Side-chain replacements in a minibinder against an XRE family regulator

The target is an XRE family transcriptional regulator from Kineococcus.

Target sequence: MDDTGNEGFAARLARELRAARLQAHLSTAALAAATGVSRGAVLKVESGTTQPSAALLGRLCGPLGLTLSSLFARVEGPERQDERVVRAAQAPVWTDPATGYRRRSLSPAGEDLELTEIELPAGSAVTYPAAAYARIHQQVWVLEGVLALTEGATEHLLGAGDCLALGPAADCTFRGHGDGPARYLVVTAPA

Starting binder sequence: MSRRLRRLAADLLQIPLWAERVERELREGPRDEDGNPSDPAIARIVLRDLRRMERRYRAAIARQ

Backbone model:
Amino acid sequence: MDDTGNEGFAARLARELRAARLQAHLSTAALAAATGVSRGAVLKVESGTTQPSAALLGRLCGPLGLTLSSLFARVEGPERQDERVVRAAQAPVWTDPATGYRRRSLSPAGEDLELTEIELPAGSAVTYPAAAYARIHQQVWVLEGVLALTEGATEHLLGAGDCLALGPAADCTFRGHGDGPARYLVVTAPA
Amino acid sequence: MSRRLRRLAADLLQIPLWAERVERELREGPRDEDGNPSDPAIARIVLRDLRRMERRYRAAIARQ
Repeated sequence: MDDTGNEGFAARLARELRAARLQAHLSTAALAAATGVSRGAVLKVESGTTQPSAALLGRLCGPLGLTLSSLFARVEGPERQDERVVRAAQAPVWTDPATGYRRRSLSPAGEDLELTEIELPAGSAVTYPAAAYARIHQQVWVLEGVLALTEGATEHLLGAGDCLALGPAADCTFRGHGDGPARYLVVTAPA
Repeated sequence: MSRRLRRLAADLLQIPLWAERVERELREGPRDEDGNPSDPAIARIVLRDLRRMERRYRAAIARQ
């Protein structure tokens, strides 16, 4: 054994995920149900013997009250360097080539408060299940265009300058309304 | 070697390999555990954090 006595990165990640689950008072079965992943996948990641996919981590974080960056900050501990400025050119951007949906991650790594800028083409829609909102607070601030946001049974029509603070976790659909894209800021914080 | 440095060294056995896998996922179209396409922005965040950790840990070990 080349490294006796040291706990590996995957094991520490598993421990932080398990701690967050227990603090949320969730069984592995309840976490699996809340995220749509199999209970086997939850058990496997918590075993600390494998490196989970990025997608799996993304699905687990919401119900656990974590962001990806806050999870990694917890695992990294005191070695983390705090970068407080994120330059626009270095912000991660993803564009769905099929729809033109565009997401830019604005916040520095490791922050609990998370800002995301989204551009949603007119007529396009994206839906998030209620589980994505468990143990977080989210606000949506429209910068340009018109956003139709269905929150459970309630529809909100938001124009430039409008801000909505989401209520209790519910299925949400964001739809670009009007003649051009809706551009908006999503602000997420742990509950 | 201190407990801290042993931890950093152990992490450097895993973090670069995980980062390379995430890079491959981004090139090939990332997928979730069920095989469905997943949001590449999630993988980009994970990759960014892993590469930053790798750089910090290598620098910390090199200073010793």

All structures and binding outcomes described here come from computation, not measurement.

Round 1. With R31M, E33Q and D34I in its loop, the binder is expected to be weaker than the starting design, which remains the reference. Binder Glu33 hydrogen-bonds to target Ser53 and lies against Leu56, whereas Gln33 only grazes them. Positions 31 and 34 make marginal contact before and after. The lost Ser53 bond may contribute, but the replacements are not tested separately.

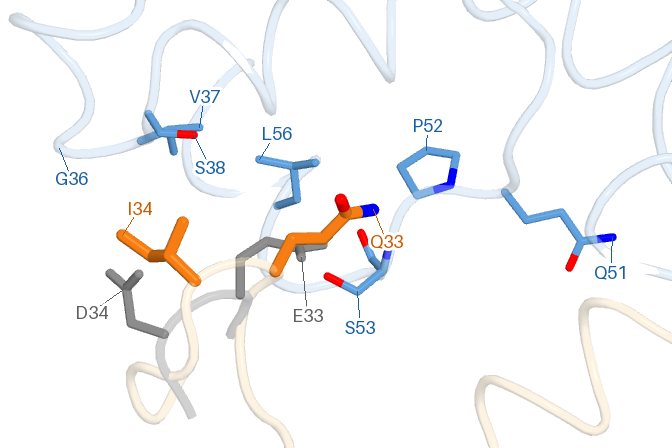
E33Q and D34I near target Ser38, Ser53 and Leu56, with old side chains in gray, new ones in orange and target residues in blue. These views use one predicted model apiece and draw its polar contacts as dashes; the text counts only contacts that most of the models share.

Round 2. W18Y, in the binder's first helix, raises predicted affinity sharply and becomes the reference. Trp18 rests against target Phe9, Leu13, Gln51, Pro52 and Leu57. The smaller Tyr18 gives up the leucines, keeps the other contacts and hydrogen-bonds to the Pro52 backbone. The site appears to suit an aromatic ring whose polar tip can reach the target's main chain.

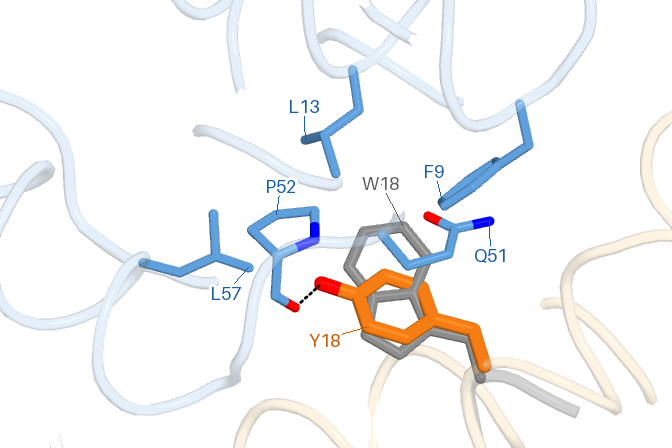
W18Y with target Phe9, Leu13, Gln51, Pro52 and Leu57.

Round 3. L8M with D34R gives a poorer predicted binder and is not kept. In the first helix, Met8 contacts target Glu79 as Leu8 does. In the loop, Arg34 gains a hydrogen bond to the target's Gly36 backbone, which Asp34 only brushes, but brings a positive charge close to target Arg59. Repulsion may outweigh the new bond, although a cost from Met8 cannot be excluded.

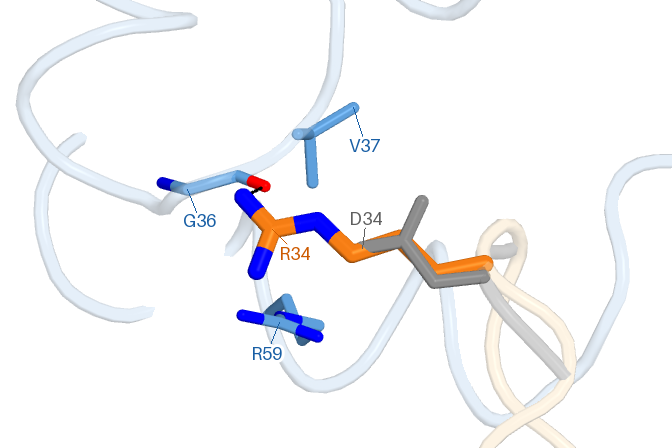
D34R with target Gly36, Val37 and Arg59.

Round 4. The loop replacement N36L leaves predicted affinity about the same, so the reference stands. Binder Asn36 has no stable contact, while Leu36 settles against target Val37, Ala55, Leu56 and Arg59. Nearby, binder Asp32 loses its salt bridge to Arg59, and Glu33 loses its hold on Ser53 and Leu56. The added nonpolar contact seems to be offset by these losses.

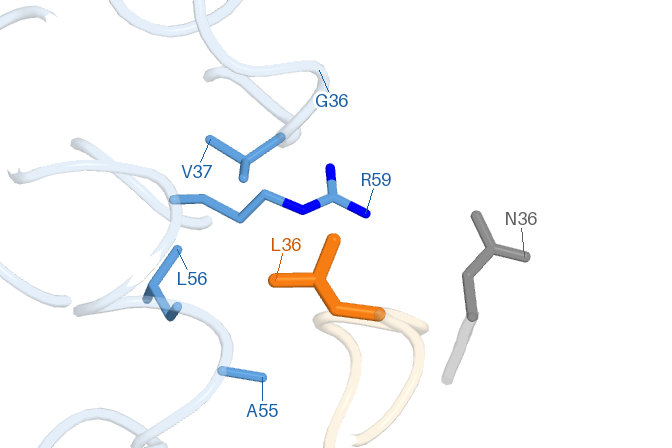
N36L with target Val37, Ala55, Leu56 and Arg59, the old binder superimposed on the new pose.

Round 5. Q14Y and R21Q, both in the first helix, yield a better predicted binder, and both are carried forward. Binder Gln14 hydrogen-bonds to target Gln51 and the backbone of Phe9 and Ala10, whereas Tyr14 merely skims Gln51. Gln21 keeps the Gln51 backbone bond of Arg21 and adds bonds to the Gln51 side chain and Pro52 backbone. Its amide, both donor and acceptor, is the likelier source of the gain, though neither replacement is isolated.

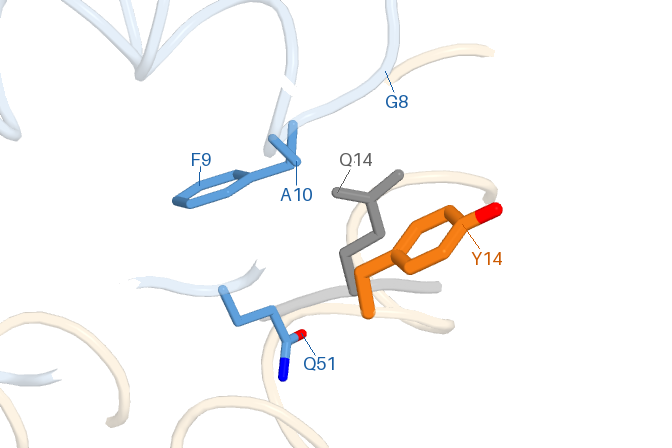
Q14Y with target Gly8, Phe9, Ala10 and Gln51.

Round 6. Predicted affinity falls steeply with Y18I, and the reference is unchanged. The variant cannot be placed reliably on the target, so its contacts are unknown. Isoleucine is hydrophobic but short and branched, and presumably can neither span target Phe9, Gln51 and Pro52 as the tyrosine ring does nor replace its hydrogen bond.

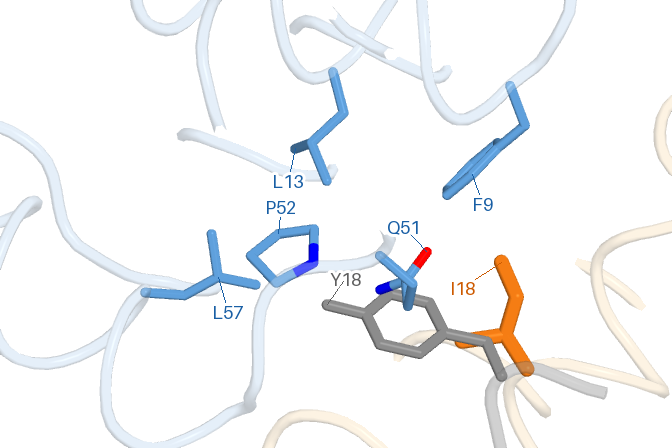
Y18I with target Phe9, Leu13, Gln51, Pro52 and Leu57.

Round 7. The variant carrying Q21Y and L50P is expected to be a much weaker binder and is set aside. No dependable binding arrangement emerges. The replacements remove the amide that bonds to target Gln51 and Pro52 and the second-helix leucine that contacts target Phe72. Proline also tends to break helices, so either change could be responsible.

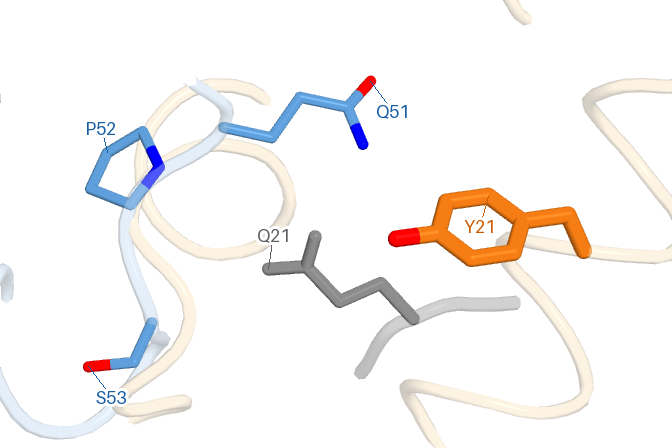
Q21Y with target Gln51, Pro52 and Ser53, the variant superimposed on the earlier design's pose.

Round 8. Y14Q with Q21V makes a far poorer predicted binder, and neither is adopted. Gln14 recovers its hydrogen bonds to target Phe9, Ala10 and Gln51, but Val21 makes no lasting contact. One helical turn away, binder Glu25 also loses target Ser53 and Ala54. Since position 14 gains contacts, the more plausible cause is the short, nonpolar valine, which cannot bond to the Gln51–Pro52 loop as Gln21 does.

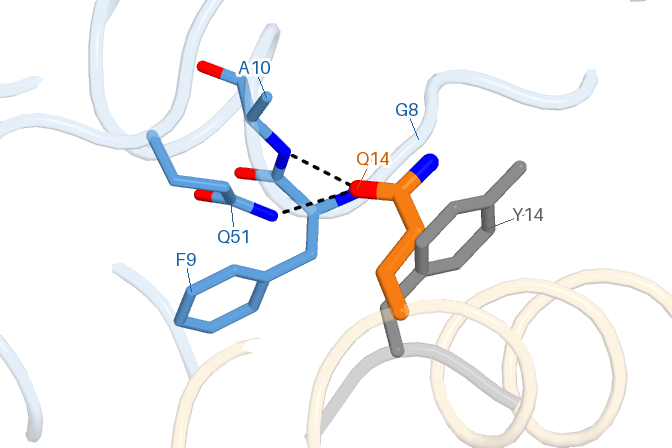
Y14Q with target Gly8, Phe9, Ala10 and Gln51.

Round 9. Predicted affinity falls when Y18F is combined with R52P, so the reference is retained. Lacking the hydroxyl, binder Phe18 loses target Pro52 and sits against Phe9, Gln51, Leu57 and Phe72 as the binder shifts. Binder position 52 has no steady contact with either side chain, but proline could distort the second helix. The result fits a role for the tyrosine hydroxyl without establishing it.

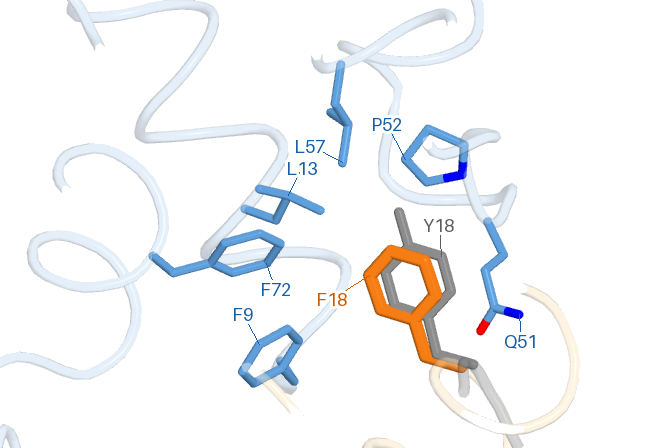
Y18F with target Phe9, Gln51, Pro52, Leu57 and Phe72.

Round 10. Together, Y14Q, N36L and Y57L are expected to make a stronger binder, which becomes the reference. Gln14 again contacts target Phe9 and bonds to its backbone, this time with Gln21 present. Binder Leu36 only brushes target Gly36 and Arg59, losing the main-chain bond of Asn36 to Arg59. In the second helix, Leu57 gives up the contact of Tyr57 with target Glu79, while binder Leu50 regains Phe9. Better engagement of Phe9 may explain the gain, but no single replacement can be credited.

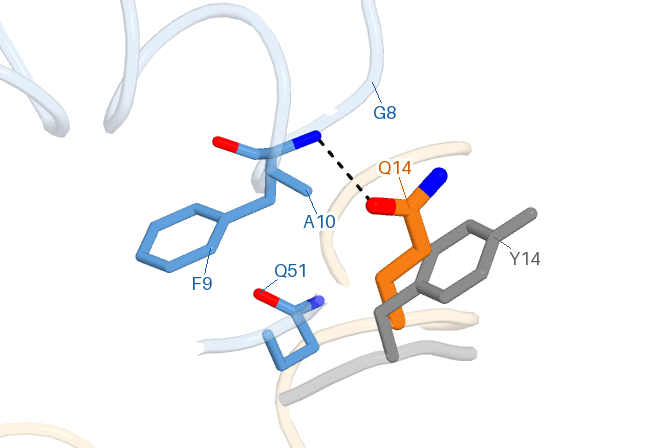
Y14Q with target Gly8, Phe9, Ala10 and Gln51.

Round 11. M53H, in the second helix, lowers predicted affinity and is dropped. Binder Met53 lies against target Phe9, Phe72 and Glu76. His53 adds a hydrogen bond to Glu76 but no longer reaches Phe72. A flexible, nonpolar side chain probably fits between the aromatic rings better than a rigid, polar one.

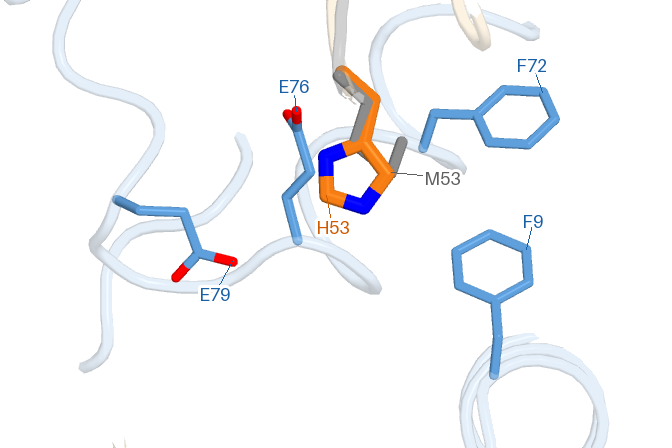
M53H with target Phe9, Phe72, Glu76 and Glu79.

Round 12. R7Y, E25F and E33D produce a much poorer predicted binder, leaving the reference in place. The variant's position on the target is too uncertain to analyze. Removing binder Arg7 should relieve repulsion from target Arg12. However, Phe25 lacks the carboxylate with which Glu25 bonds to the target's Ala54 backbone, and Asp33 may be too short to bond to Ser53 as Glu33 does. The individual effects remain unresolved.

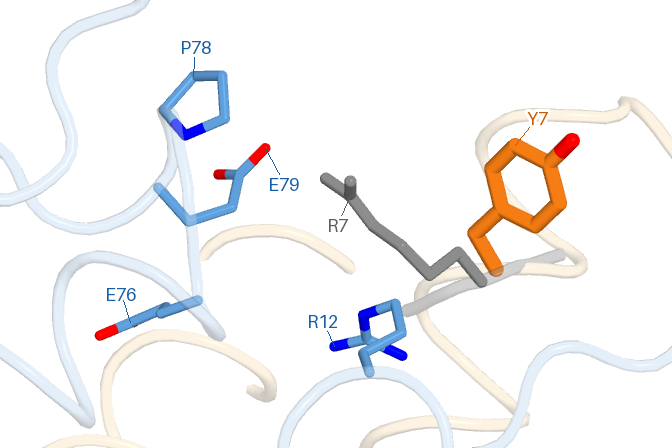
R7Y with target Arg12, Glu76, Pro78 and Glu79, the variant superimposed on the earlier design's pose.

Round 13. The loop replacement D32E is expected to give a weaker binder and is not retained. Binder Asp32 fits against target Ala55 and Leu56 and forms a salt bridge with Arg59. Glu32 holds none of these contacts, the binder shifts, and neighboring Glu33 loses its bonds to target Ser53. Because the charge is unchanged, side-chain length appears to matter here.

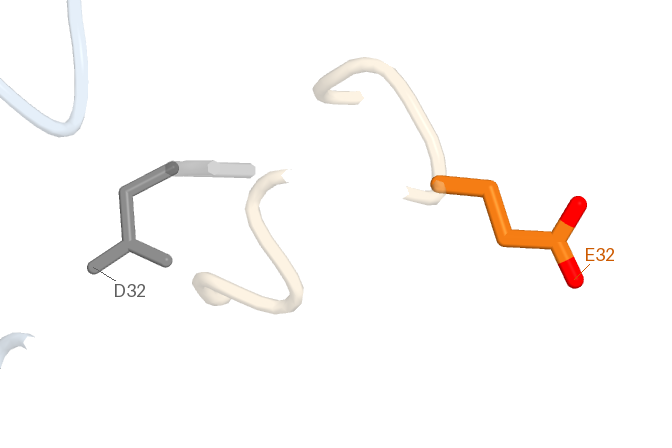
D32E with the old binder superimposed on the new pose and no target residue near enough to be drawn.

Round 14. With Y18L and M53A, predicted affinity drops sharply, and the reference stays. No credible complex is obtained. Binder Tyr18 and Met53 both contact target Phe9, one from each helix, and the smaller replacements probably leave it poorly covered. This agrees with rounds 6 and 11, although it does not separate the two effects.

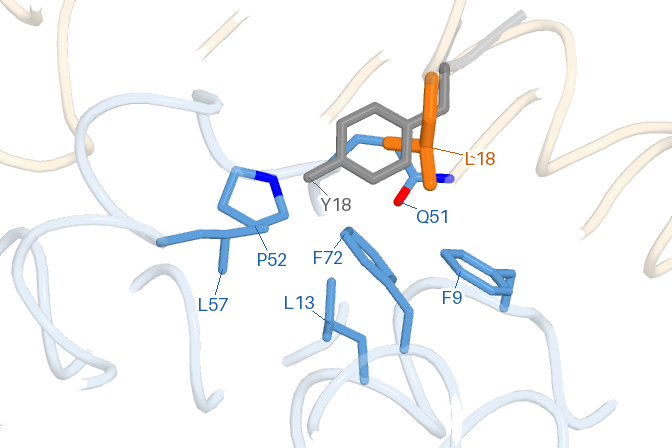
Y18L with target Phe9, Gln51, Pro52 and Phe72, the variant superimposed on the earlier design's pose.

Round 15. Q21H with D49H is a far poorer predicted binder and is discarded. His21 only grazes target Gln51, losing the backbone bonds of Gln21 to Gln51 and Pro52. In the second helix, His49 still contacts target Ser69 and Phe72 but lacks the hydrogen bond of Asp49 to Ser69. Binder Met53 also loses Phe72. At either position, the rigid ring may be unable to reproduce the original bonding geometry.

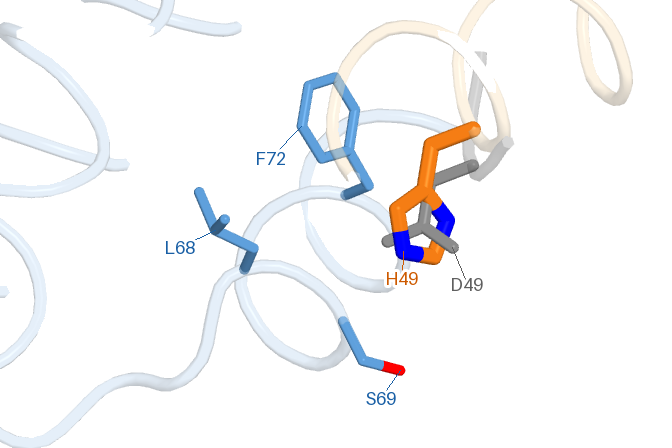
D49H with target Leu68, Ser69 and Phe72.

The best design is that of round 10, carrying W18Y, R21Q, N36L and Y57L, with Gln14 restored. It is a far better predicted binder than the starting design, and its interface is modelled with confidence.

Final binder sequence: MSRRLRRLAADLLQIPLYAEQVERELREGPRDEDGLPSDPAIARIVLRDLRRMERRLRAAIARQ

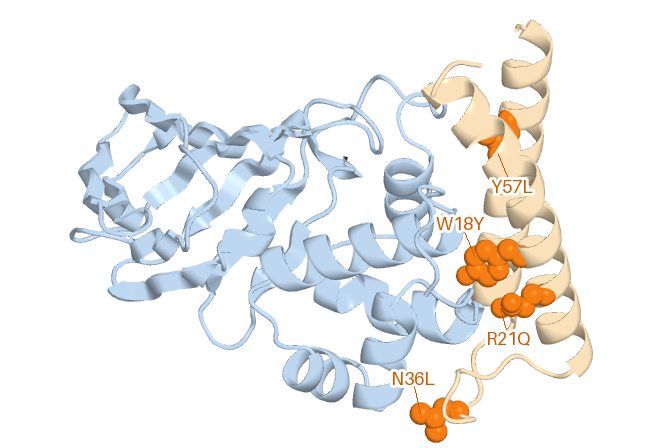
The final complex, with the target in pale blue, the binder in pale orange and side chains that differ from the start as orange spheres.

The predictions favor a binder that covers target Phe9 and Phe72 with nonpolar side chains and hydrogen-bonds along the stretch from Gln51 to Ala54. The clearest preference is for tyrosine at binder position 18, offering a ring to Phe9 and a hydroxyl to the Pro52 backbone. Binder Ile15, Val46, Leu50 and Met53 complete the hydrophobic face, though only Met53 is tested alone.

Around this face, the predictions favor polar side chains of the proper reach: Gln21 for the backbone of target Gln51 and Pro52, and the short Asp32 for target Arg59. Binder Gln14, Glu25, Glu33 and Asp49 bond to target Phe9, Ala54, Ser53 and Ser69 respectively, but their value is less certain because they change only in combinations.

The predictions argue against aliphatic residues at binder position 18, histidine at 53 and glutamate at 32. More tentatively, they disfavor valine or rings at 21, proline in the second helix and positive charge near target Arg59.